# Editing a minibinder against a nematode galectin

The target is a galectin from *Meloidogyne graminicola*.

Target sequence: MKMIAIILLINWLSISIEAKYCNNPIVILNKTIPQIIDFVKIKYGKGLDNDKRIIIVGIPTNETNSFAVNLAEEGELFKTADVPFHFNPRFGYEQVVVRNSWTKSSGWGIEERYGGFPFAIDQPFILELFPISRRFPGLSIYINNKYFSSFRRYSFYEITQLEINGAIELSSITLCNGPRQPYEKK

Starting binder: MKKNDIQAIKYMKLEELPEYLKKVASEFLDEGDGYSVYRLKNGDTLLAERNEDTVMLYLRKKKR

Predicted structure:
């Protein structure tokens, strides 16, 4: 068996394992940038609750120095819709992943820039976003199956939009609606 | 948009956490996968969330 075939089989198995953990997926193969996905329109539903997870596969490109992933409430982003979560890898002189929020009443908050830089131009990545409940609610961020950081500033119960823009080639977006009881009588 | 009552207050190396906790914590409350929770001497609650050799501290003020 050739080395290339072994490497391809290992990569395919890794992708298959991750697919097994995504219940009731809505898969979006539209690769257009910028892209806005309306959760209500596609029946993913308003809000990110404990059963939901967003999986973004893409490749950063060198056309500009950054790309962004935004979770927004109803309205026009950065005008009439609050943006509780802004995720912005920057590839310029300083390589940093900026996380922030934007509100129509106050604009941008204080940037969170800690946690390192697990991205590279022309290298595929898997970004996973899912809510954290309990005493300290927030959003958990995984990059390439490795915990990156949390973002706990605002609730995500009113999120209706996912926007992706900037220097990125999209491969796919998968919206998961976590494990469910297969049947429930009431 | 609703704010959580949770503030990110400090980012440090994991090895520095024990000395910090000696100064501010009165009680260990809980732990889970990659995190621990403490009562502070002033009554507040602290979450320490680990990422490899670093930790982010989040504060929630105690209120009724």

None of these binders has been made or tested, so every structure and binding effect here is a prediction.

## L29Y/D30Y/N51Y

This design puts tyrosine at three binder positions. L29 and D30 only graze target R135, while N51 rests against target Y147 and hydrogen-bonds to the backbone of F148.

The design underperforms the starting binder in silico. It has no reliable pose, so the loss cannot be traced to one tyrosine.

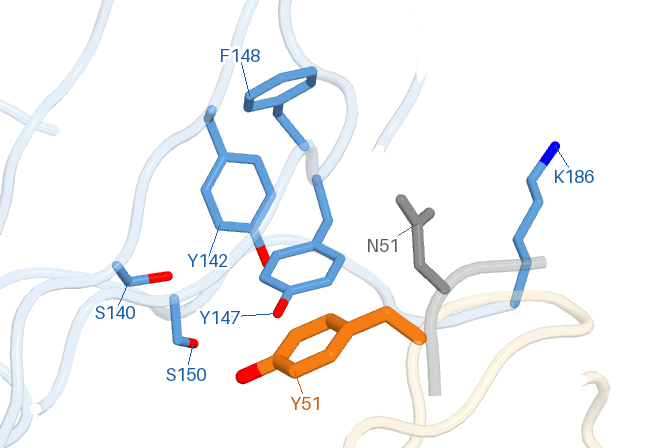
N51Y near target Y147 and F148, with the old side chain gray, the new one orange and target residues blue. Dashes in these pictures mark polar contacts in a single prediction; the text goes by what most predictions agree on, which may be fewer bonds.

## K2N/Y11E/E49W

Binder K2 makes a backbone hydrogen bond with target S155, and binder Y11 leans on target Y114. The binder's E49 hydrogen-bonds to target Y147 and S150 and forms a salt bridge with R152.

Predicted binding is far weaker, and the binder's placement is uncertain. Tryptophan cannot replace glutamate's salt bridge, which may contribute alongside the other edits.

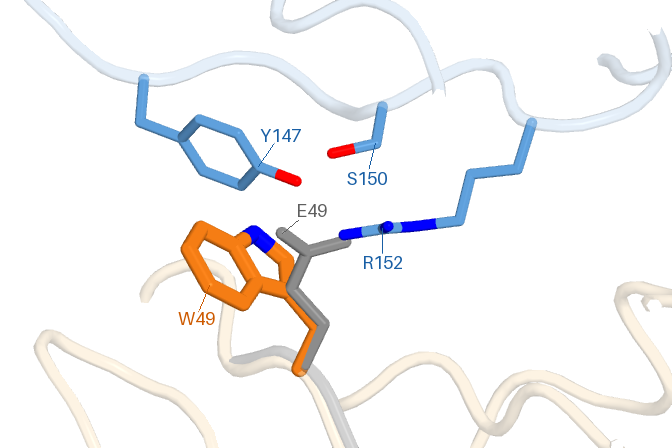
E49W laid onto the earlier pose, beside target Y147, S150 and R152.

## L47Y/M56Y/R60E

Binder L47 touches target F136, and binder M56 touches target Y114. The binder's R60 contacts target F136 and R135, bonding to the latter's backbone despite their shared positive charge.

This combination underperforms in silico and yields no dependable pose. Any relief from charge repulsion seems outweighed, perhaps by losing arginine's hydrogen bond or crowding in two rings.

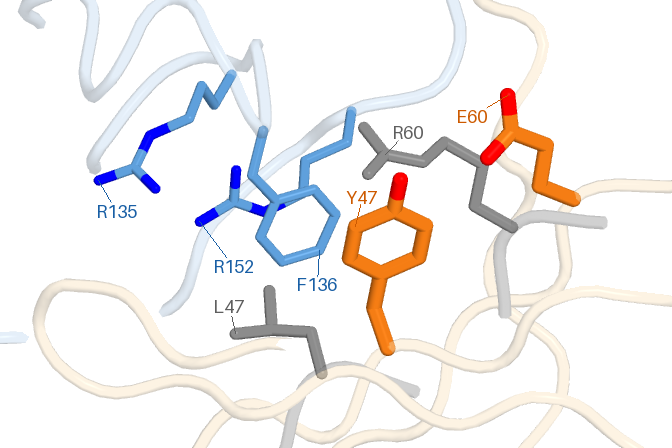
L47Y and R60E with target R135, F136 and R152.

## N4Q/Y11V

N4, in the binder's opening loop, hydrogen-bonds to the target backbone at R152, R153 and Y154. Y11, on its first strand, meets target Y114.

The design is predicted to bind much more weakly, with no clear placement. Glutamine may overshoot the backbone partners, or valine may be a poor substitute for the ring.

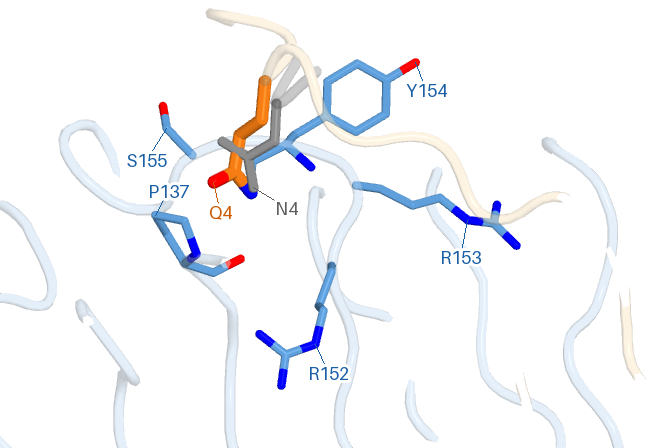
N4Q beside target R152, R153 and Y154.

## N4H/Y58R

Histidine replaces the same backbone-bonding asparagine. Arginine replaces Y58 on the binder's fifth strand, which hydrogen-bonds to target Y114 and lies against F136 and R152.

In silico, the pair underperforms. There is no trustworthy pose to inspect, though a new positive charge near target R152 is a plausible liability.

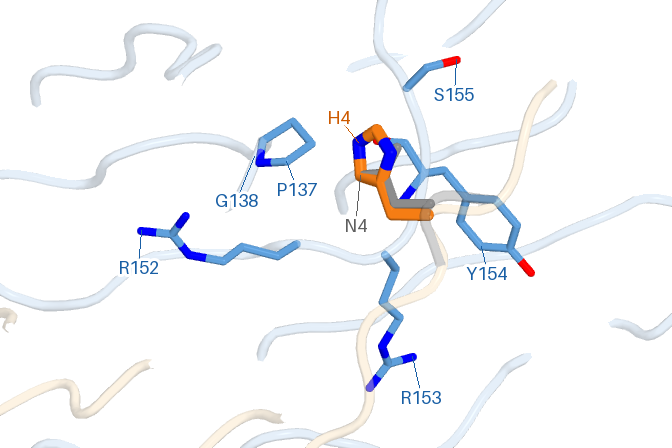
N4H near target P137 and R152 through S155.

## Y58W

Here binder Y58 alone changes, putting a larger ring system where tyrosine meets target Y114, F136 and R152.

The design is predicted to bind more tightly and becomes the running best. W58 gives up the bond to target Y114, keeps F136 and R152, and adds S150. Binder N4 also gains a hydrogen bond to the backbone of target P137. Broader aromatic packing appears to be worth more here than tyrosine's hydroxyl.

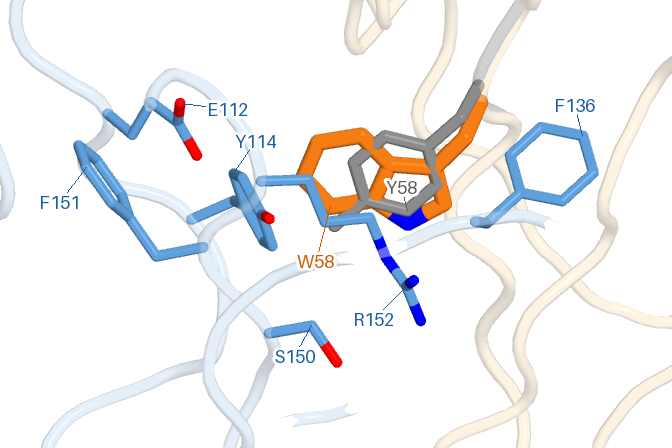
Y58W among target Y114, F136, S150 and R152.

## Y11F

This edit removes just the hydroxyl from binder Y11, the neighbor of target Y114.

It underperforms the running best in silico. F11 still touches Y114, but the binder moves. The hydroxyl seems to matter, although the contacts do not show why.

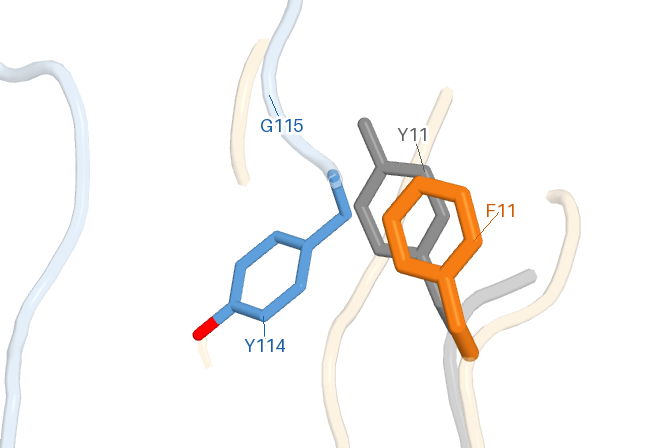
Y11F next to target Y114 and G115.

## V37I/L46D

Both binder residues are peripheral. V37, on the third strand, skims target R135 and F136, and L46, on the fourth, hardly reaches F136.

The pair outperforms the running best in silico and is carried forward. I37 now presses against target F136, while D46 stays marginal. The binder shifts so that its L29, D30 and D33 engage target R135, S133 and Y142, respectively. It gives up Y11's packing, E49's salt bridge and N4's bond to target P137. Isoleucine's extra carbon may help, but its effect cannot be separated from L46D or the shift.

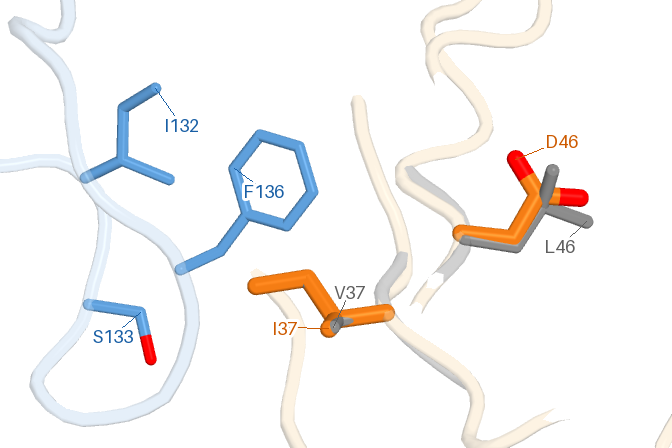
V37I and L46D near target I132, S133 and F136, with the old binder laid onto the new pose.

## D30K/E49Y/R50I

Binder D30 now hydrogen-bonds to target S133, and binder E49 to target Y114, Y147 and S150. The binder's R50 has no consistent partner on the target.

The design underperforms by a wide margin in silico and finds no convincing pose. Disrupting the hydrogen bonds of two acidic side chains is a likely cost.

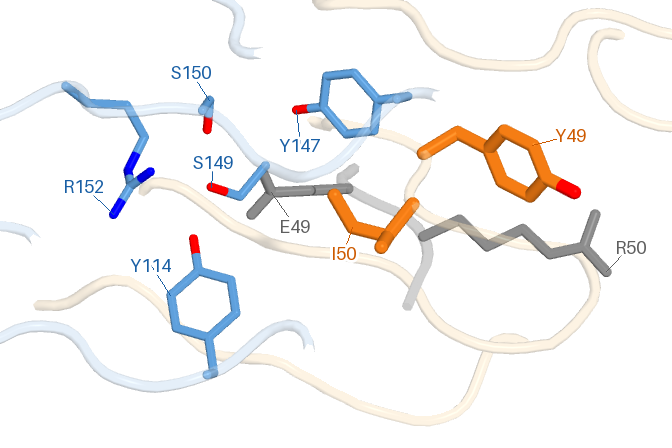
E49Y and R50I laid onto the earlier pose, near target Y114, Y147 and S150.

## M1F/D30M/L47D

Binder M1 nestles among target D82, P84, T103 and Y154. The binder's D30 bonds to target S133, and its L47 contacts target I132, F136 and R152.

Much weaker binding is predicted, and the pose is unresolved. Aspartate against the nonpolar ring of F136 is one suspect, since burying a charge is costly.

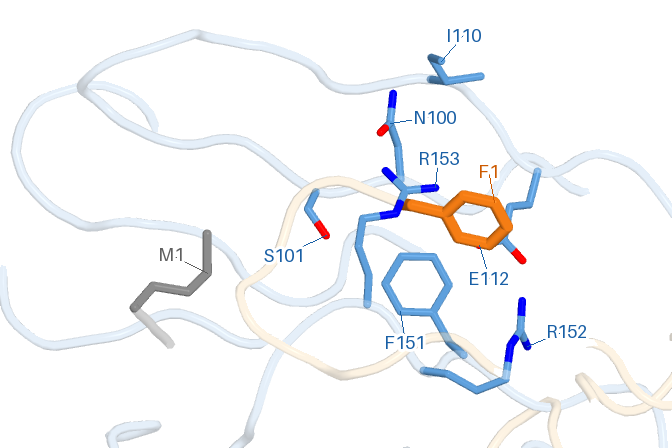
M1F laid onto the earlier pose, with target E112, F151, R152 and R153.

## K3R/N4L

Binder K3 lies against target Y154. Its neighbor N4 bonds to the target backbone from R152 to Y154 and touches P137.

This design underperforms in silico. R3 keeps the Y154 contact. L4 spreads across target P137 and R152 through S155, but of its hydrogen bonds only the backbone link to R153 survives. The binder also shifts, regaining Y11's packing and E49's salt bridge while releasing contacts at L29, D30 and D33. The lost hydrogen bonds may explain the drop.

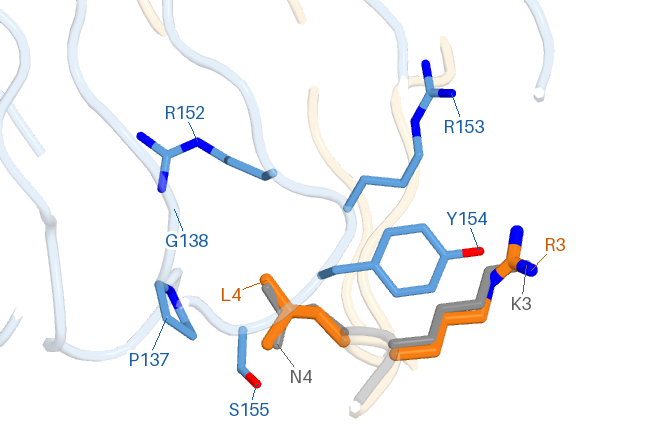
N4L and K3R along target R152 through S155.

## N4L

Now leucine alone replaces binder N4, with its bonds to the target backbone.

The design is predicted to bind more weakly. L4 packs as in the previous design, the pose moves, and binder D30 and D33 lose their hydrogen bonds, though E49 regains its salt bridge. In this background, the added packing apparently does not repay the losses.

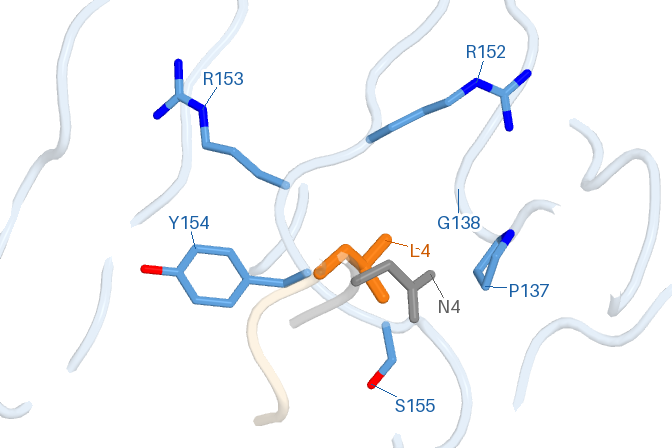
N4L near target P137 and R152 through S155, with the old binder laid onto the new pose.

## N4L/T45S/D46L

The same loop edit comes with two on the binder's fourth strand. T45 contacts target F136, while D46, which scarcely does, returns to leucine.

Together they outperform the running best in silico, and all three are kept. L4 makes the same contacts as before, S45 still meets target F136, and L46 remains peripheral. Binder Y11, E49 and N51 recover their original interactions with target Y114, R152 and Y147, as binder L29, D30 and D33 let go. Since N4L alone underperforms, the gain seems to need S45, L46 or both, though their own contacts do not explain it.

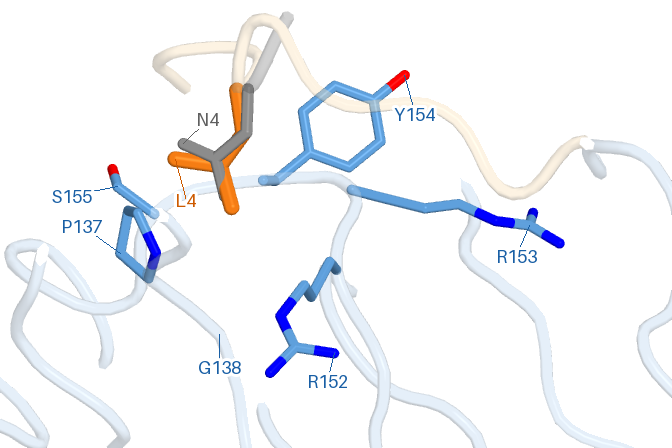
N4L against target P137, R153 and Y154.

## K3R

Binder K3, resting on target Y154, changes to another long, positive residue.

Predicted binding is essentially unchanged, and the edit is not kept. R3 adds a hydrogen bond to Y154, which may merely replace bonds to water.

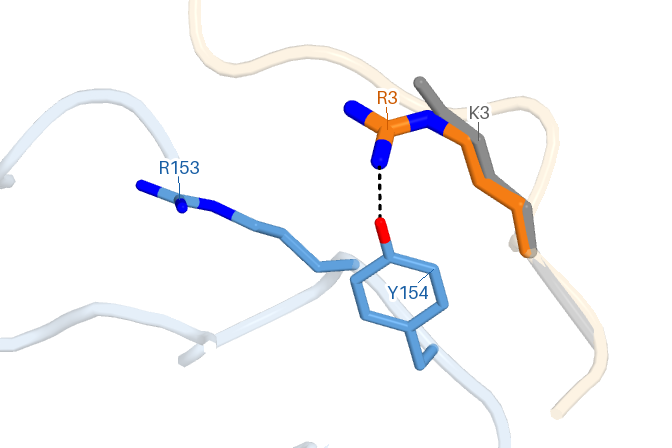
K3R with target R153 and Y154.

## Y11E/S45T

Binder Y11 sits against target Y114, and binder S45 against target F136.

The design underperforms sharply in silico. T45 keeps its contact and binder I37 gains one with target R135, but E11 almost loses Y114. Trading an aromatic ring for a charged group is the likelier cause, although neither edit is isolated.

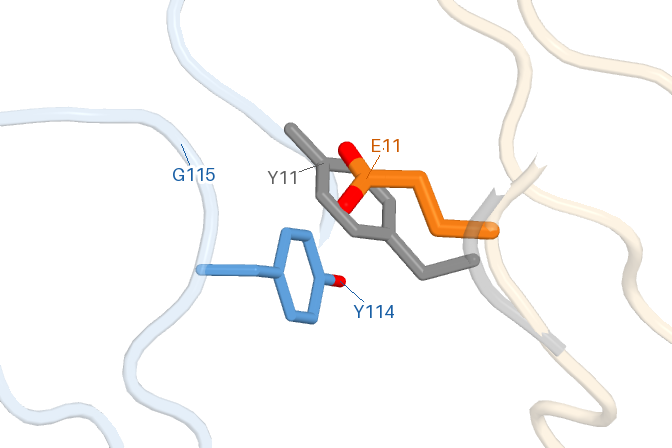
Y11E beside target Y114 and G115.

## L47Q/N51Q/M56S

Binder L47 and M56 provide nonpolar contacts to target F136 and Y114. The binder's N51 meets target Y147 and the F148 backbone.

The trio is predicted to bind far more weakly and has no credible pose. Polar replacements probably cover those aromatic rings poorly, and the longer amide at 51 may miss its hydrogen bond.

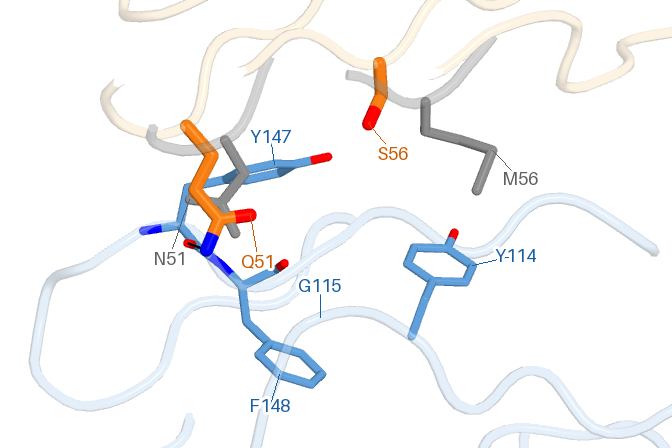
N51Q and M56S near target Y114, Y147 and F148.

## M1L/K3R/L59Q

Binder M1 tucks among target E73, D82, P84, T103 and Y154. The binder's K3 also touches Y154, while its L59 only brushes target F136.

Tighter binding is predicted, making this the running best. All three positions keep the same partners, so the contacts do not explain the gain. K3R alone is neutral, which points tentatively to M1L, L59Q or the combination.

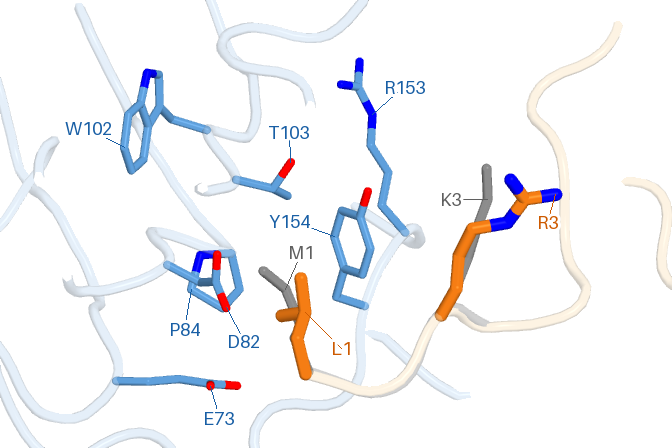
M1L and K3R among target E73, D82, P84, T103 and Y154.

## Y11E/I37S/Q59H

Binder Y11 contacts target Y114. The binder's I37 lies across target R135 and F136, and its Q59 is at the fringe of F136.

In silico, the design underperforms heavily. E11 and S37 hardly reach the target, and H59 stays peripheral. Losing two packing contacts is the probable reason.

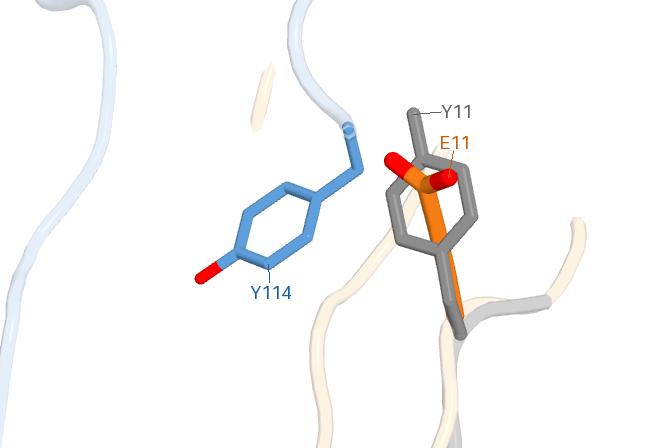
Y11E and target Y114, with the old binder laid onto the new pose.

## M1L/K3R/N4L/V37I/T45S/Y58W/L59Q: the accumulated edits

The best design overall comes from the M1L/K3R/L59Q step and carries these seven changes. It is predicted to bind far more tightly than the starting binder, with a confidently modelled interface.

Final binder: LKRLDIQAIKYMKLEELPEYLKKVASEFLDEGDGYSIYRLKNGDSLLAERNEDTVMLWQRKKKR

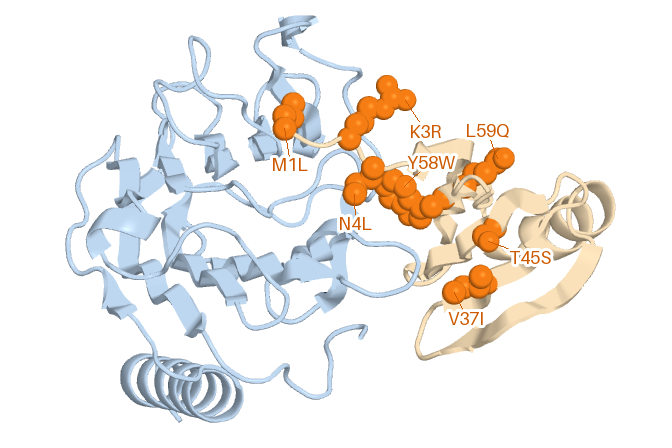
The final complex, with the target pale blue, the binder pale orange and side chains that differ from the start as orange spheres.

## What this target wants

The predictions favor nonpolar cover around target F136, supplied by binder I6, I37, L47 and W58, with S45 and R60 alongside. Tryptophan at 58 has the clearest support, because it helps as a lone edit. At target Y114, they favor tyrosine at binder position 11, where even phenylalanine falls short, accompanied by the nonpolar M56.

The binder's opening loop follows target R152 through S155, using backbone hydrogen bonds from positions 2 and 4. Leucine or methionine fits position 1, and lysine or arginine fits position 3. Leucine at 4 is favored only in the company of S45 and L46.

Polar contacts complete the interface. Binder E49 engages target Y147, S150 and R152, binder N51 bonds to the target's F148 backbone, and binder E52 pairs with target K146.

The predictions argue against glutamate at binder position 11, aromatic rings in place of E49, and polar replacements at 37, 47 or 56, though all those warnings come from designs with several edits at once.